# Fitting a helical minibinder to UPF0102 protein BF0706

The surface this binder covers on UPF0102 protein BF0706, from Bacteroides fragilis, centres on a helix bearing both charged and hydrophobic side chains. Beside it lie a short stretch with a histidine and a phenylalanine, and a hydrophobic loop at the end of the chain. The binder, 86 residues long, meets this surface with its second and third helices.

Target sequence: MAEHNLLGKAGEDAAVDYLERHDYVIRHRNWRKGHFELDIVAAKNGELIIVEVKTRSDTDFALPQDAVTPQKIRRTVIAADTYIKLFQIDEPVRFDIITVIGKTGNFRIEHIKEAFYPPLF

Starting binder: SLIEELEELKEKYIEKLKEVGFLELRAVFDEFYEKFEEFIDKNFTKKEKEEYPDEIEEILDDFIDAYFDLFEEKEKEYLKELKKLQ

The two are predicted to dock like this:
């Protein structure tokens, strides 16, 4: 339990570090409204980027359950729409996935840009 | 039961989604979610509100799925009607 929480937080920190090193500006982390959540909200080149972060150890293969499900996508889209209205965002919105692989201190980053399209935007 | 009451709320608002036009869909979604949250606040403990039981999560996901399916359908009809105004 505690080790799982530490890996998840460390993985998110690594994703933020990666984004900042690639000139993204972090606007929010772990943003919530009711039951709707956004892992990372970032900005770059006049775009708002919603980033879902997945953490995996080196010993795990990608499993079917590791995919972003249609239900998760739909909840993320609702969360993003709420965020956009609340903060009066005018920029185009992009949805990315970052997979953080490994252990604290030795992470690899896989960044999939424009991983899905929102049906509500 | 509480689950049955939430199911009834869900079904009521799915019917409302079917009845309204494309531009009103989000307002119906927001009204459902407000009622859903009110029901949860009234009937469940703070711990249960932080981590919904599976049945409650399924009810919410069922409504969200219906919303997106109807969104796609009604968007097509709305765009078709807009073309008639040209």
């Amino acid at each position: 339990m505690a080790e799982h929480n530490l890996l998840g937080k460390a993985g998110e920190d690594a994703a933020v570090d990666y984004l900042e090193r690639h000139d993204y500006v972090i606007r929010h982390r772990n943003w919530r409204k009711g039951h709707f959540e956004l892992d990372i909200v970032a900005a770059k080149n006049g775009e708002l980027i919603i980033v879902e972060v997945k953490t995996r150890s080196d010993t795990d293969f990608a499993l079917p359950q590791d995919a972003v499900t249609p239900q998760k996508i739909r909840r993320t889209v609702i969360a993003a729409d709420t965020y956009i209205k609340l903060f009066q965002i005018d920029e185009p919105v992009r949805f990315d996935i970052i997979t953080v692989i490994g252990k604290t201190g030795n992470f690899r980053i896989e960044h999939i840009k424009e991983a899905f399209y929102p049906p509500l935007f | 039961s509480l689950i049955e009451e939430l199911e009834e709320l869900k079904e009521k608002y799915i019917e409302k989604l079917k009845e309204v036009g494309f531009l009103e869909l989000r307002a119906v979604f927001d009204e459902f979610y407000e009622k859903f949250e009110e029901f949860i606040d009234k009937n469940f403990t703070k711990k249960e509100k932080e981590e919904y039981p599976d049945e409650i999560e399924e009810i919410l996901d069922d409504f969200i799925d219906a919303y997106f399916d109807l969104f796609e359908e009604k968007e097509k009809e709305y765009l078709k009607e807009l073309k008639k105004l040209q």

All structures and effects here come from computation, and none from experiment. Each trial mutates the binder and is compared with the baseline, the best design up to that point.

## Trial 1: Phe29Ile and Phe68Tyr

Q: Binder Phe29 rests on target Ile78, and binder Phe68 on target Arg74, Val77, Ile78, Pro119 and Leu120. Are Phe29Ile and Phe68Tyr together predicted to impair binding?

A: Yes, severely. No reliable bound arrangement emerges. Shrinking one side chain and adding a hydroxyl to the other may spoil the packing around target Ile78, though the blame cannot be divided here.

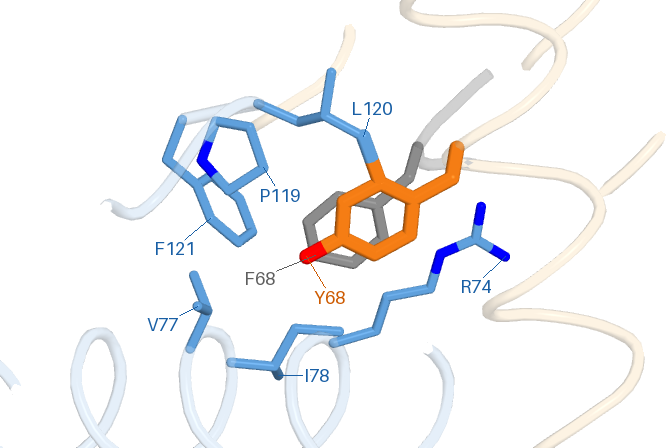
Phe68Tyr is shown with target Arg74, Val77, Ile78 and Pro119 to Phe121, the old side chain in gray, the new in orange and the target in blue. Throughout, dashed lines are the polar contacts of just the one model drawn; some don't hold up in repeat predictions, and the text doesn't count them.

## Trial 2: Tyr52Gln and Phe71Glu

Q: Binder Tyr52 lies against target His35 and hydrogen-bonds to it, while binder Phe71 touches target Leu120. Would a Tyr52Gln, Phe71Glu variant be expected to lose grip?

A: No, its modelled grip stays about the same, and the baseline stands. Gln52 has no lasting contact, and Glu71 only grazes target Pro119 and Leu120. Binder Glu75 now leans on Leu120, perhaps compensating.

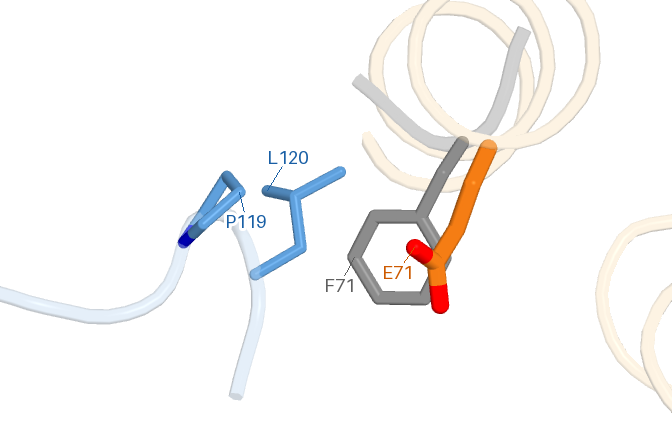
Phe71Glu is shown beside target Pro119 and Leu120.

## Trial 3: Glu57Val and Leu60Ile

Q: Binder Glu57 forms a salt bridge with target Arg75, which binder Leu60 just brushes. How do Glu57Val and Leu60Ile affect predicted recognition?

A: Recognition suffers in the model. Ile60 reaches target His35, but valine cannot keep the salt bridge, a plausible cost. Binder Tyr33 also loses its hydrogen bond to the His35 backbone, and binder Ile64 leaves target Phe36.

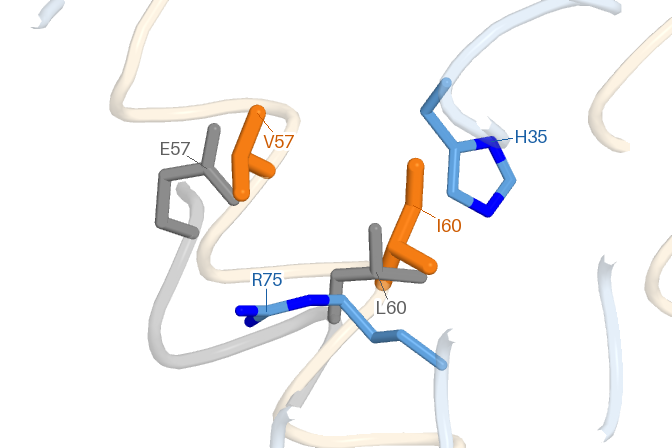
Glu57Val and Leu60Ile are shown with target His35 and Arg75.

## Trial 4: Glu37Gly and Asp65Tyr

Q: Binder Glu37 grazes target His35, and binder Asp65 hydrogen-bonds to target Gln71 and pairs with Arg74. How does predicted affinity change with Glu37Gly and Asp65Tyr?

A: Predicted affinity falls sharply, and the binder finds no dependable placement. Glycine may weaken helix 2, or tyrosine may be too bulky for a small polar site.

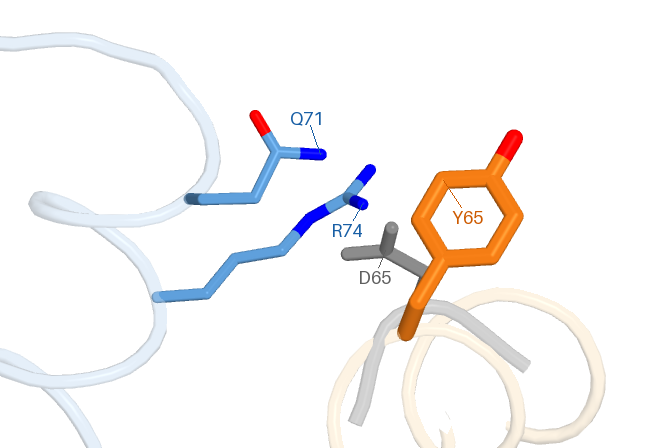
Asp65Tyr is shown near target Gln71 and Arg74.

## Trial 5: Arg26Met

Q: Binder Arg26 makes a salt bridge with target Asp81 and a hydrogen bond to Thr82, close to the like-charged Lys85. Which way should Arg26Met shift affinity?

A: Far downward, by prediction, with no convincing complex. Methionine is long but uncharged, so pairing with target Asp81 probably matters more than any repulsion from Lys85.

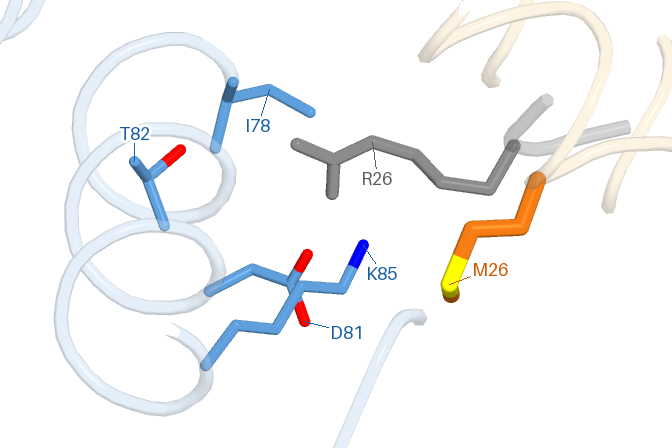
Arg26Met is shown with target Ile78, Asp81, Thr82 and Lys85.

## Trial 6: Glu34Asn and Phe71Tyr

Q: Binder Glu34 has no persistent target contact, and binder Phe71 sits on target Leu120. Do Glu34Asn and Phe71Tyr impair predicted binding?

A: No, they improve it, and both enter the baseline. Asn34 stays clear of the target and Tyr71 still sits on Leu120. The contacts do not explain the gain, and neither mutation can take sole credit.

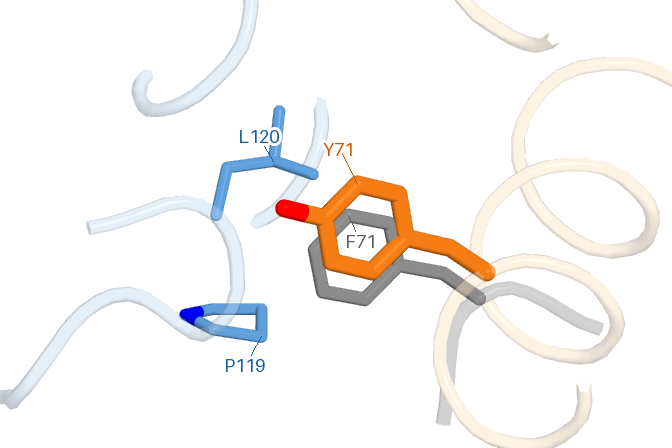
Phe71Tyr is shown beside target Pro119 and Leu120.

## Trial 7: Asp65Asn

Q: Binder Asp65 engages target Gln71 by a hydrogen bond and Arg74 by a salt bridge. Would an Asp65Asn variant lose grip in the model?

A: No, its predicted grip tightens, and the mutation joins the baseline. Asn65 hydrogen-bonds to target Arg74. Elsewhere, binder Phe29 gains target Phe121 and binder Phe36 gains target His35, while contacts with target Thr82 and Val77 and a hydrogen bond from binder Tyr33 to His35 lapse. A neutral amide may suffice because binder Asp69 already pairs with Arg74, letting the binder settle differently.

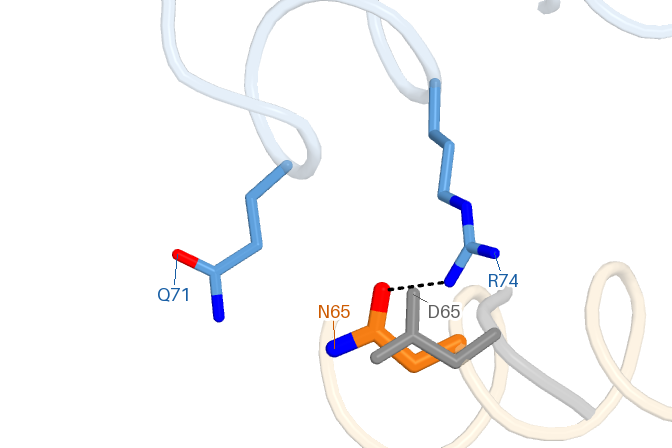
Asp65Asn is shown with target Gln71 and Arg74.

## Trial 8: Tyr67Phe

Q: Binder Tyr67 now lies against target Phe121. What does Tyr67Phe do to modelled recognition?

A: Predicted recognition suffers badly. Phe67 shifts to target Leu120, and binder Arg26 and Phe29 also lose Phe121. The hydroxyl may help position the cluster around that ring, although it has no evident hydrogen bond to the target.

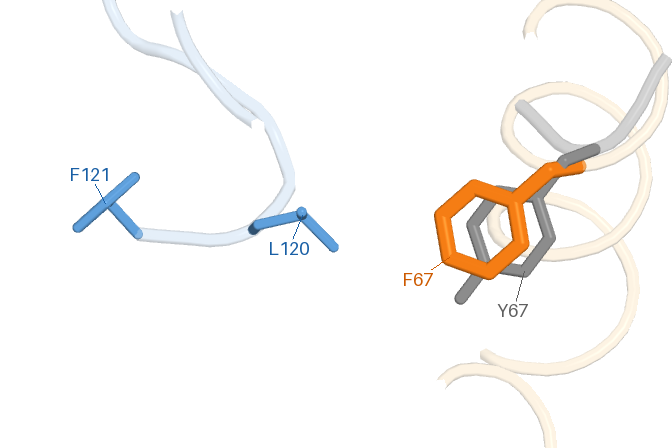
Tyr67Phe is shown with target Leu120 and Phe121.

## Trial 9: Tyr71Asp

Q: Binder Tyr71 covers target Leu120. What change in predicted affinity follows Tyr71Asp?

A: It falls steeply. Asp71 still touches Leu120, but binder Arg26 and Phe29 let go of target Phe121. A short carboxylate probably suits this hydrophobic loop poorly. Charge alone seems an incomplete explanation, since the longer glutamate was tolerated in trial 2, alongside another mutation and on an earlier baseline.

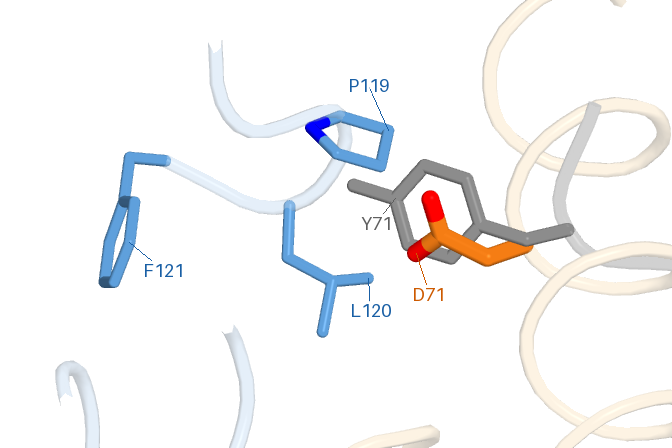
Tyr71Asp is shown beside target Pro119, Leu120 and Phe121.

## Trial 10: Glu38Asn

Q: Binder Glu38 makes no regular contact with the target. In which direction is Glu38Asn expected to move affinity?

A: Downward; predicted affinity drops. Asn38 makes no regular contact either, but binder Tyr33 stops packing against target His35. The effect looks indirect, perhaps because asparagine favors a helix less than glutamate does.

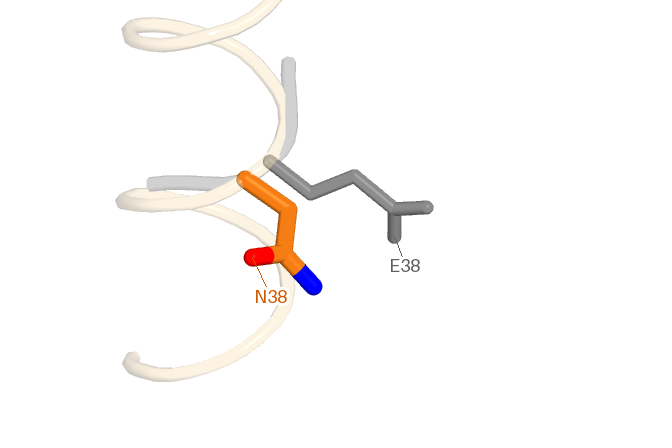
Glu38Asn is shown with no target residue near enough to draw.

## Trial 11: Phe29Tyr

Q: Binder Phe29 nestles against target Ile78 and Phe121. Is Phe29Tyr predicted to impair binding?

A: Yes, heavily. Tyr29 keeps both partners, yet binder Tyr33 and Phe36 lose their packing on target His35, and binder Glu57 loses a backbone hydrogen bond with target Arg75. Accommodating a hydroxyl in this nonpolar spot may nudge the whole binder aside.

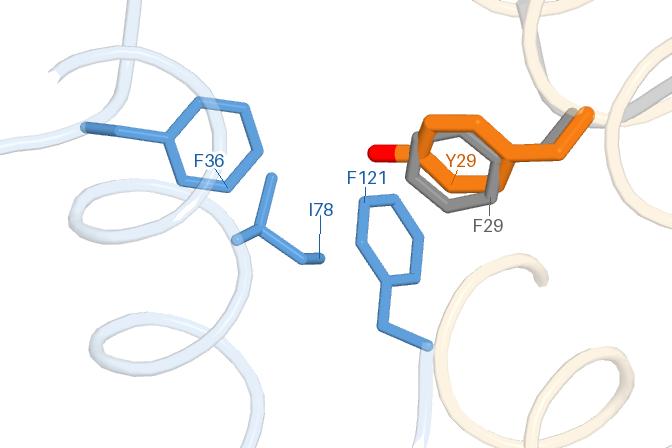
Phe29Tyr is shown among target Phe36, Ile78 and Phe121.

## Trial 12: Glu57Ile and Ile64Ser

Q: Binder Glu57 bonds to target His35 and Arg75, and binder Ile64 fits among target Phe36, Arg74 and Ile78. Would a Glu57Ile, Ile64Ser variant be expected to lose grip?

A: Yes, its predicted grip loosens drastically, leaving no trustworthy bound structure. The pair removes both a salt bridge and a central hydrophobic side chain, and either loss could be responsible.

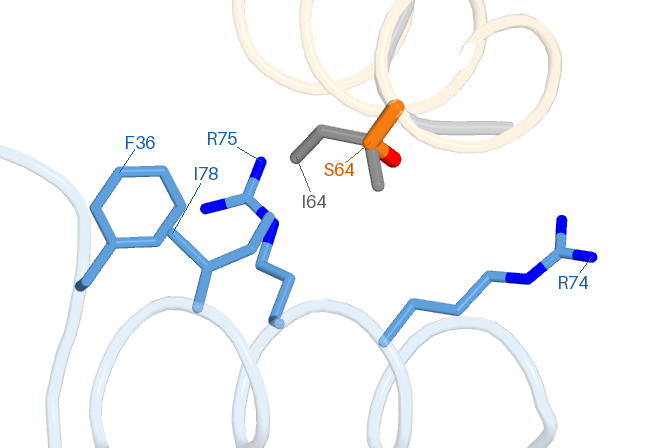
Ile64Ser, with the variant overlaid on the earlier design's pose, is shown with target Phe36, Arg74, Arg75 and Ile78.

## Trial 13: Ile64Trp

Q: Binder Ile64 occupies the space between target Phe36, Arg74 and Ile78. How does Ile64Trp affect computed recognition?

A: Recognition suffers greatly in the model, which cannot place the binder with confidence. Tryptophan is hydrophobic but probably too large. With the serine variant, this suggests a site that needs a close match in size.

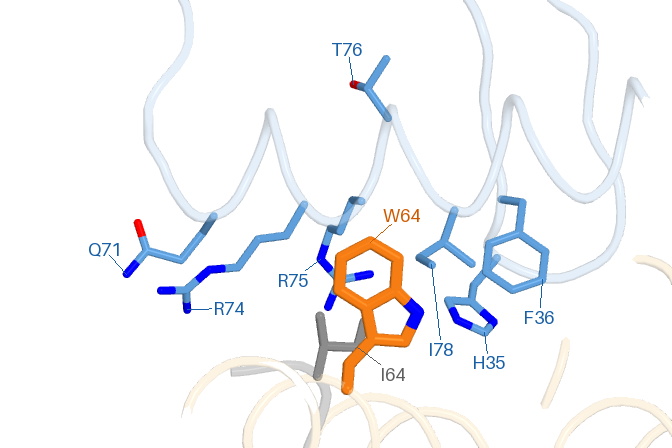
Ile64Trp is shown with target residues including Phe36, Arg74, Arg75 and Ile78.

## Trial 14: Tyr33Trp and Glu37Asp

Q: Binder Tyr33 touches target His35 and Phe36 and hydrogen-bonds to the His35 backbone; binder Glu37 also hydrogen-bonds to His35. What happens to predicted affinity with Tyr33Trp and Glu37Asp?

A: It falls a long way. Trp33 lies on target Phe36 and Ile78, and the shorter Asp37 scarcely reaches His35. Losing both hydrogen bonds is a likely cause, though their shares are unknown.

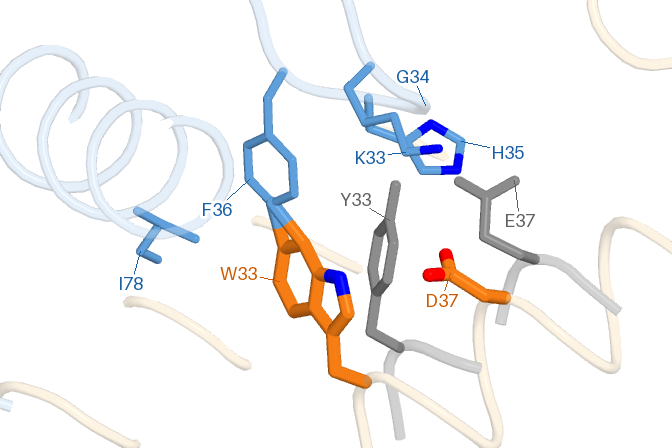
Tyr33Trp and Glu37Asp are shown with target Lys33 to Phe36 and Ile78.

## Trial 15: Arg26His

Q: Binder Arg26 pairs with target Asp81 near Lys85 and now also rests on Phe121. Which way does Arg26His shift predicted affinity?

A: Strongly downward. His26 hydrogen-bonds to target Asp81 and Lys85, but the salt bridge and the Phe121 contact disappear. Methionine offered length and histidine offers polarity; the site appears to need arginine's combination of reach and charge.

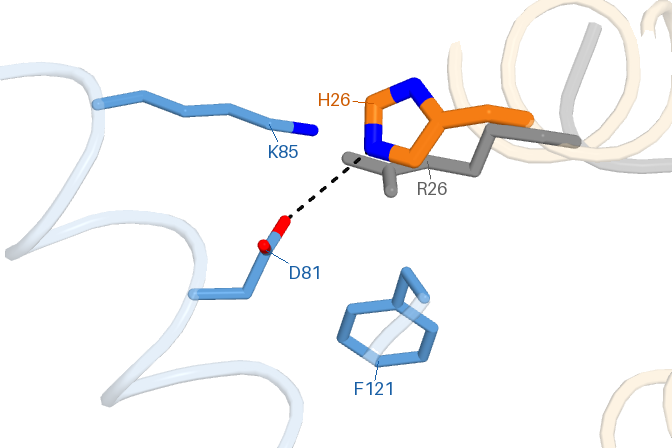
Arg26His is shown with target Asp81, Lys85 and Phe121.

## Trial 16: Phe68Tyr

Q: Binder Phe68 sits among target Arg74, Ile78, Pro119 and Phe121. Does Phe68Tyr on its own impair modelled binding?

A: Yes, predicted binding is impaired. Tyr68 loses Ile78 while keeping the other partners, so the hydroxyl probably displaces the ring. The setback is milder than in trial 1, hinting that Phe29Ile contributed there, though the baseline differed.

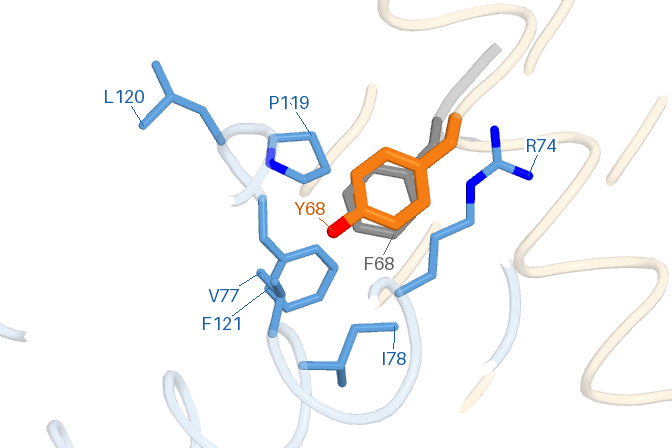
Phe68Tyr is shown with target Arg74, Val77, Ile78 and Pro119 to Phe121.

## Trial 17: Tyr67Met

Q: Binder Tyr67 leans on target Phe121. Would a Tyr67Met variant be predicted to lose grip?

A: Yes, its modelled grip loosens, though less than with phenylalanine. Met67 keeps Phe121, but binder Phe29 trades that ring for target Phe36, and binder Tyr33 and Phe36 stop packing on target His35. Flexible methionine may preserve the local contact without supporting its neighbours as tyrosine does.

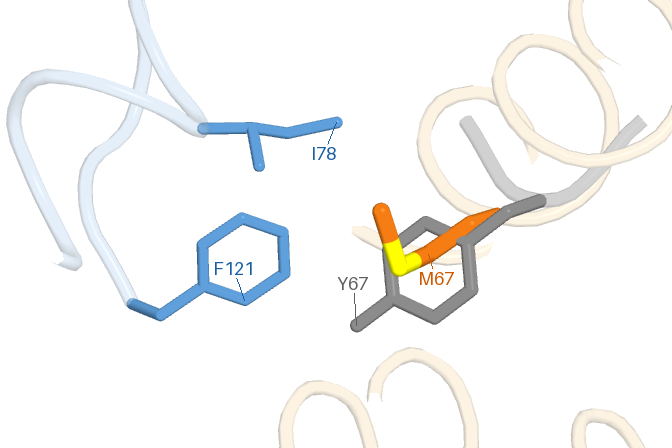
Tyr67Met is shown with target Ile78 and Phe121.

## Trial 18: Ile40Val and Leu60Ser

Q: Binder Ile40 skims target His35, and binder Leu60 touches target His35, Phe36 and Arg75. How do Ile40Val and Leu60Ser affect predicted recognition?

A: It suffers severely in the model. Val40 falls out of contact, and Ser60 hydrogen-bonds to His35 but gives up target Phe36 and Arg75. Binder Arg26 and Phe29 also lose target Phe121. One new hydrogen bond apparently cannot repay the bulk this pair removes.

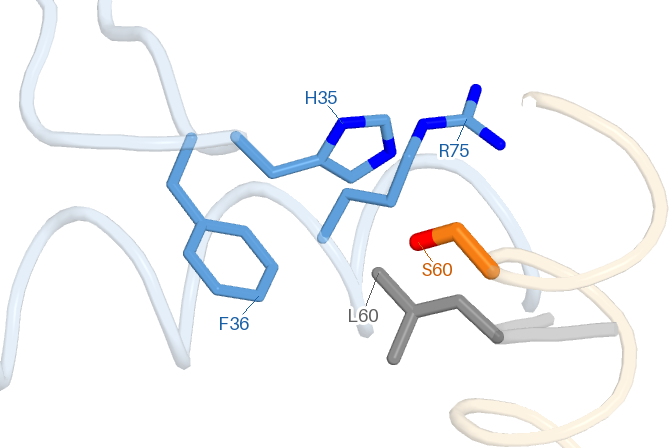
Leu60Ser is shown with target His35, Phe36 and Arg75.

## The resulting design

The best design is the baseline from trial 7, carrying Glu34Asn, Asp65Asn and Phe71Tyr. Its interface is confidently modelled, and its predicted binding is far better than that of the starting binder.

Final binder: SLIEELEELKEKYIEKLKEVGFLELRAVFDEFYNKFEEFIDKNFTKKEKEEYPDEIEEILDDFINAYFDLYEEKEKEYLKELKKLQ

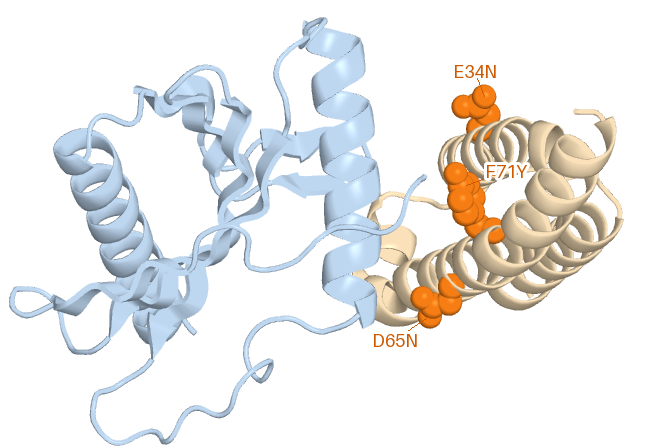
The final complex is shown with the target pale blue, the binder pale orange and the mutated side chains as orange spheres.

## What this target wants

The predictions favor a closely fitted hydrophobic centre: binder Phe29, Ile64 and Phe68 around target Ile78, with both rings also reaching target Phe121. Along the target's terminal loop, they prefer tyrosine at binder positions 67 and 71, against Phe121 and Leu120.

Around that centre, they favor binder Arg26 opposite target Asp81, binder Glu57 and Asp61 opposite target Arg75, and neutral Asn65 with acidic Asp69 opposite target Arg74. Target His35 is held by hydrogen bonds from binder Tyr33, Glu37 and Glu57 and by packing from Leu60. Support for those four comes from paired mutations, and Asp61 and Asp69 were never varied.

The models argue against hydroxyls on binder rings 29 and 68, a bulky side chain at 64, aspartate at 71, and replacing Arg26 or Tyr67. Even a position away from the target, such as binder Glu38, may not be free to change.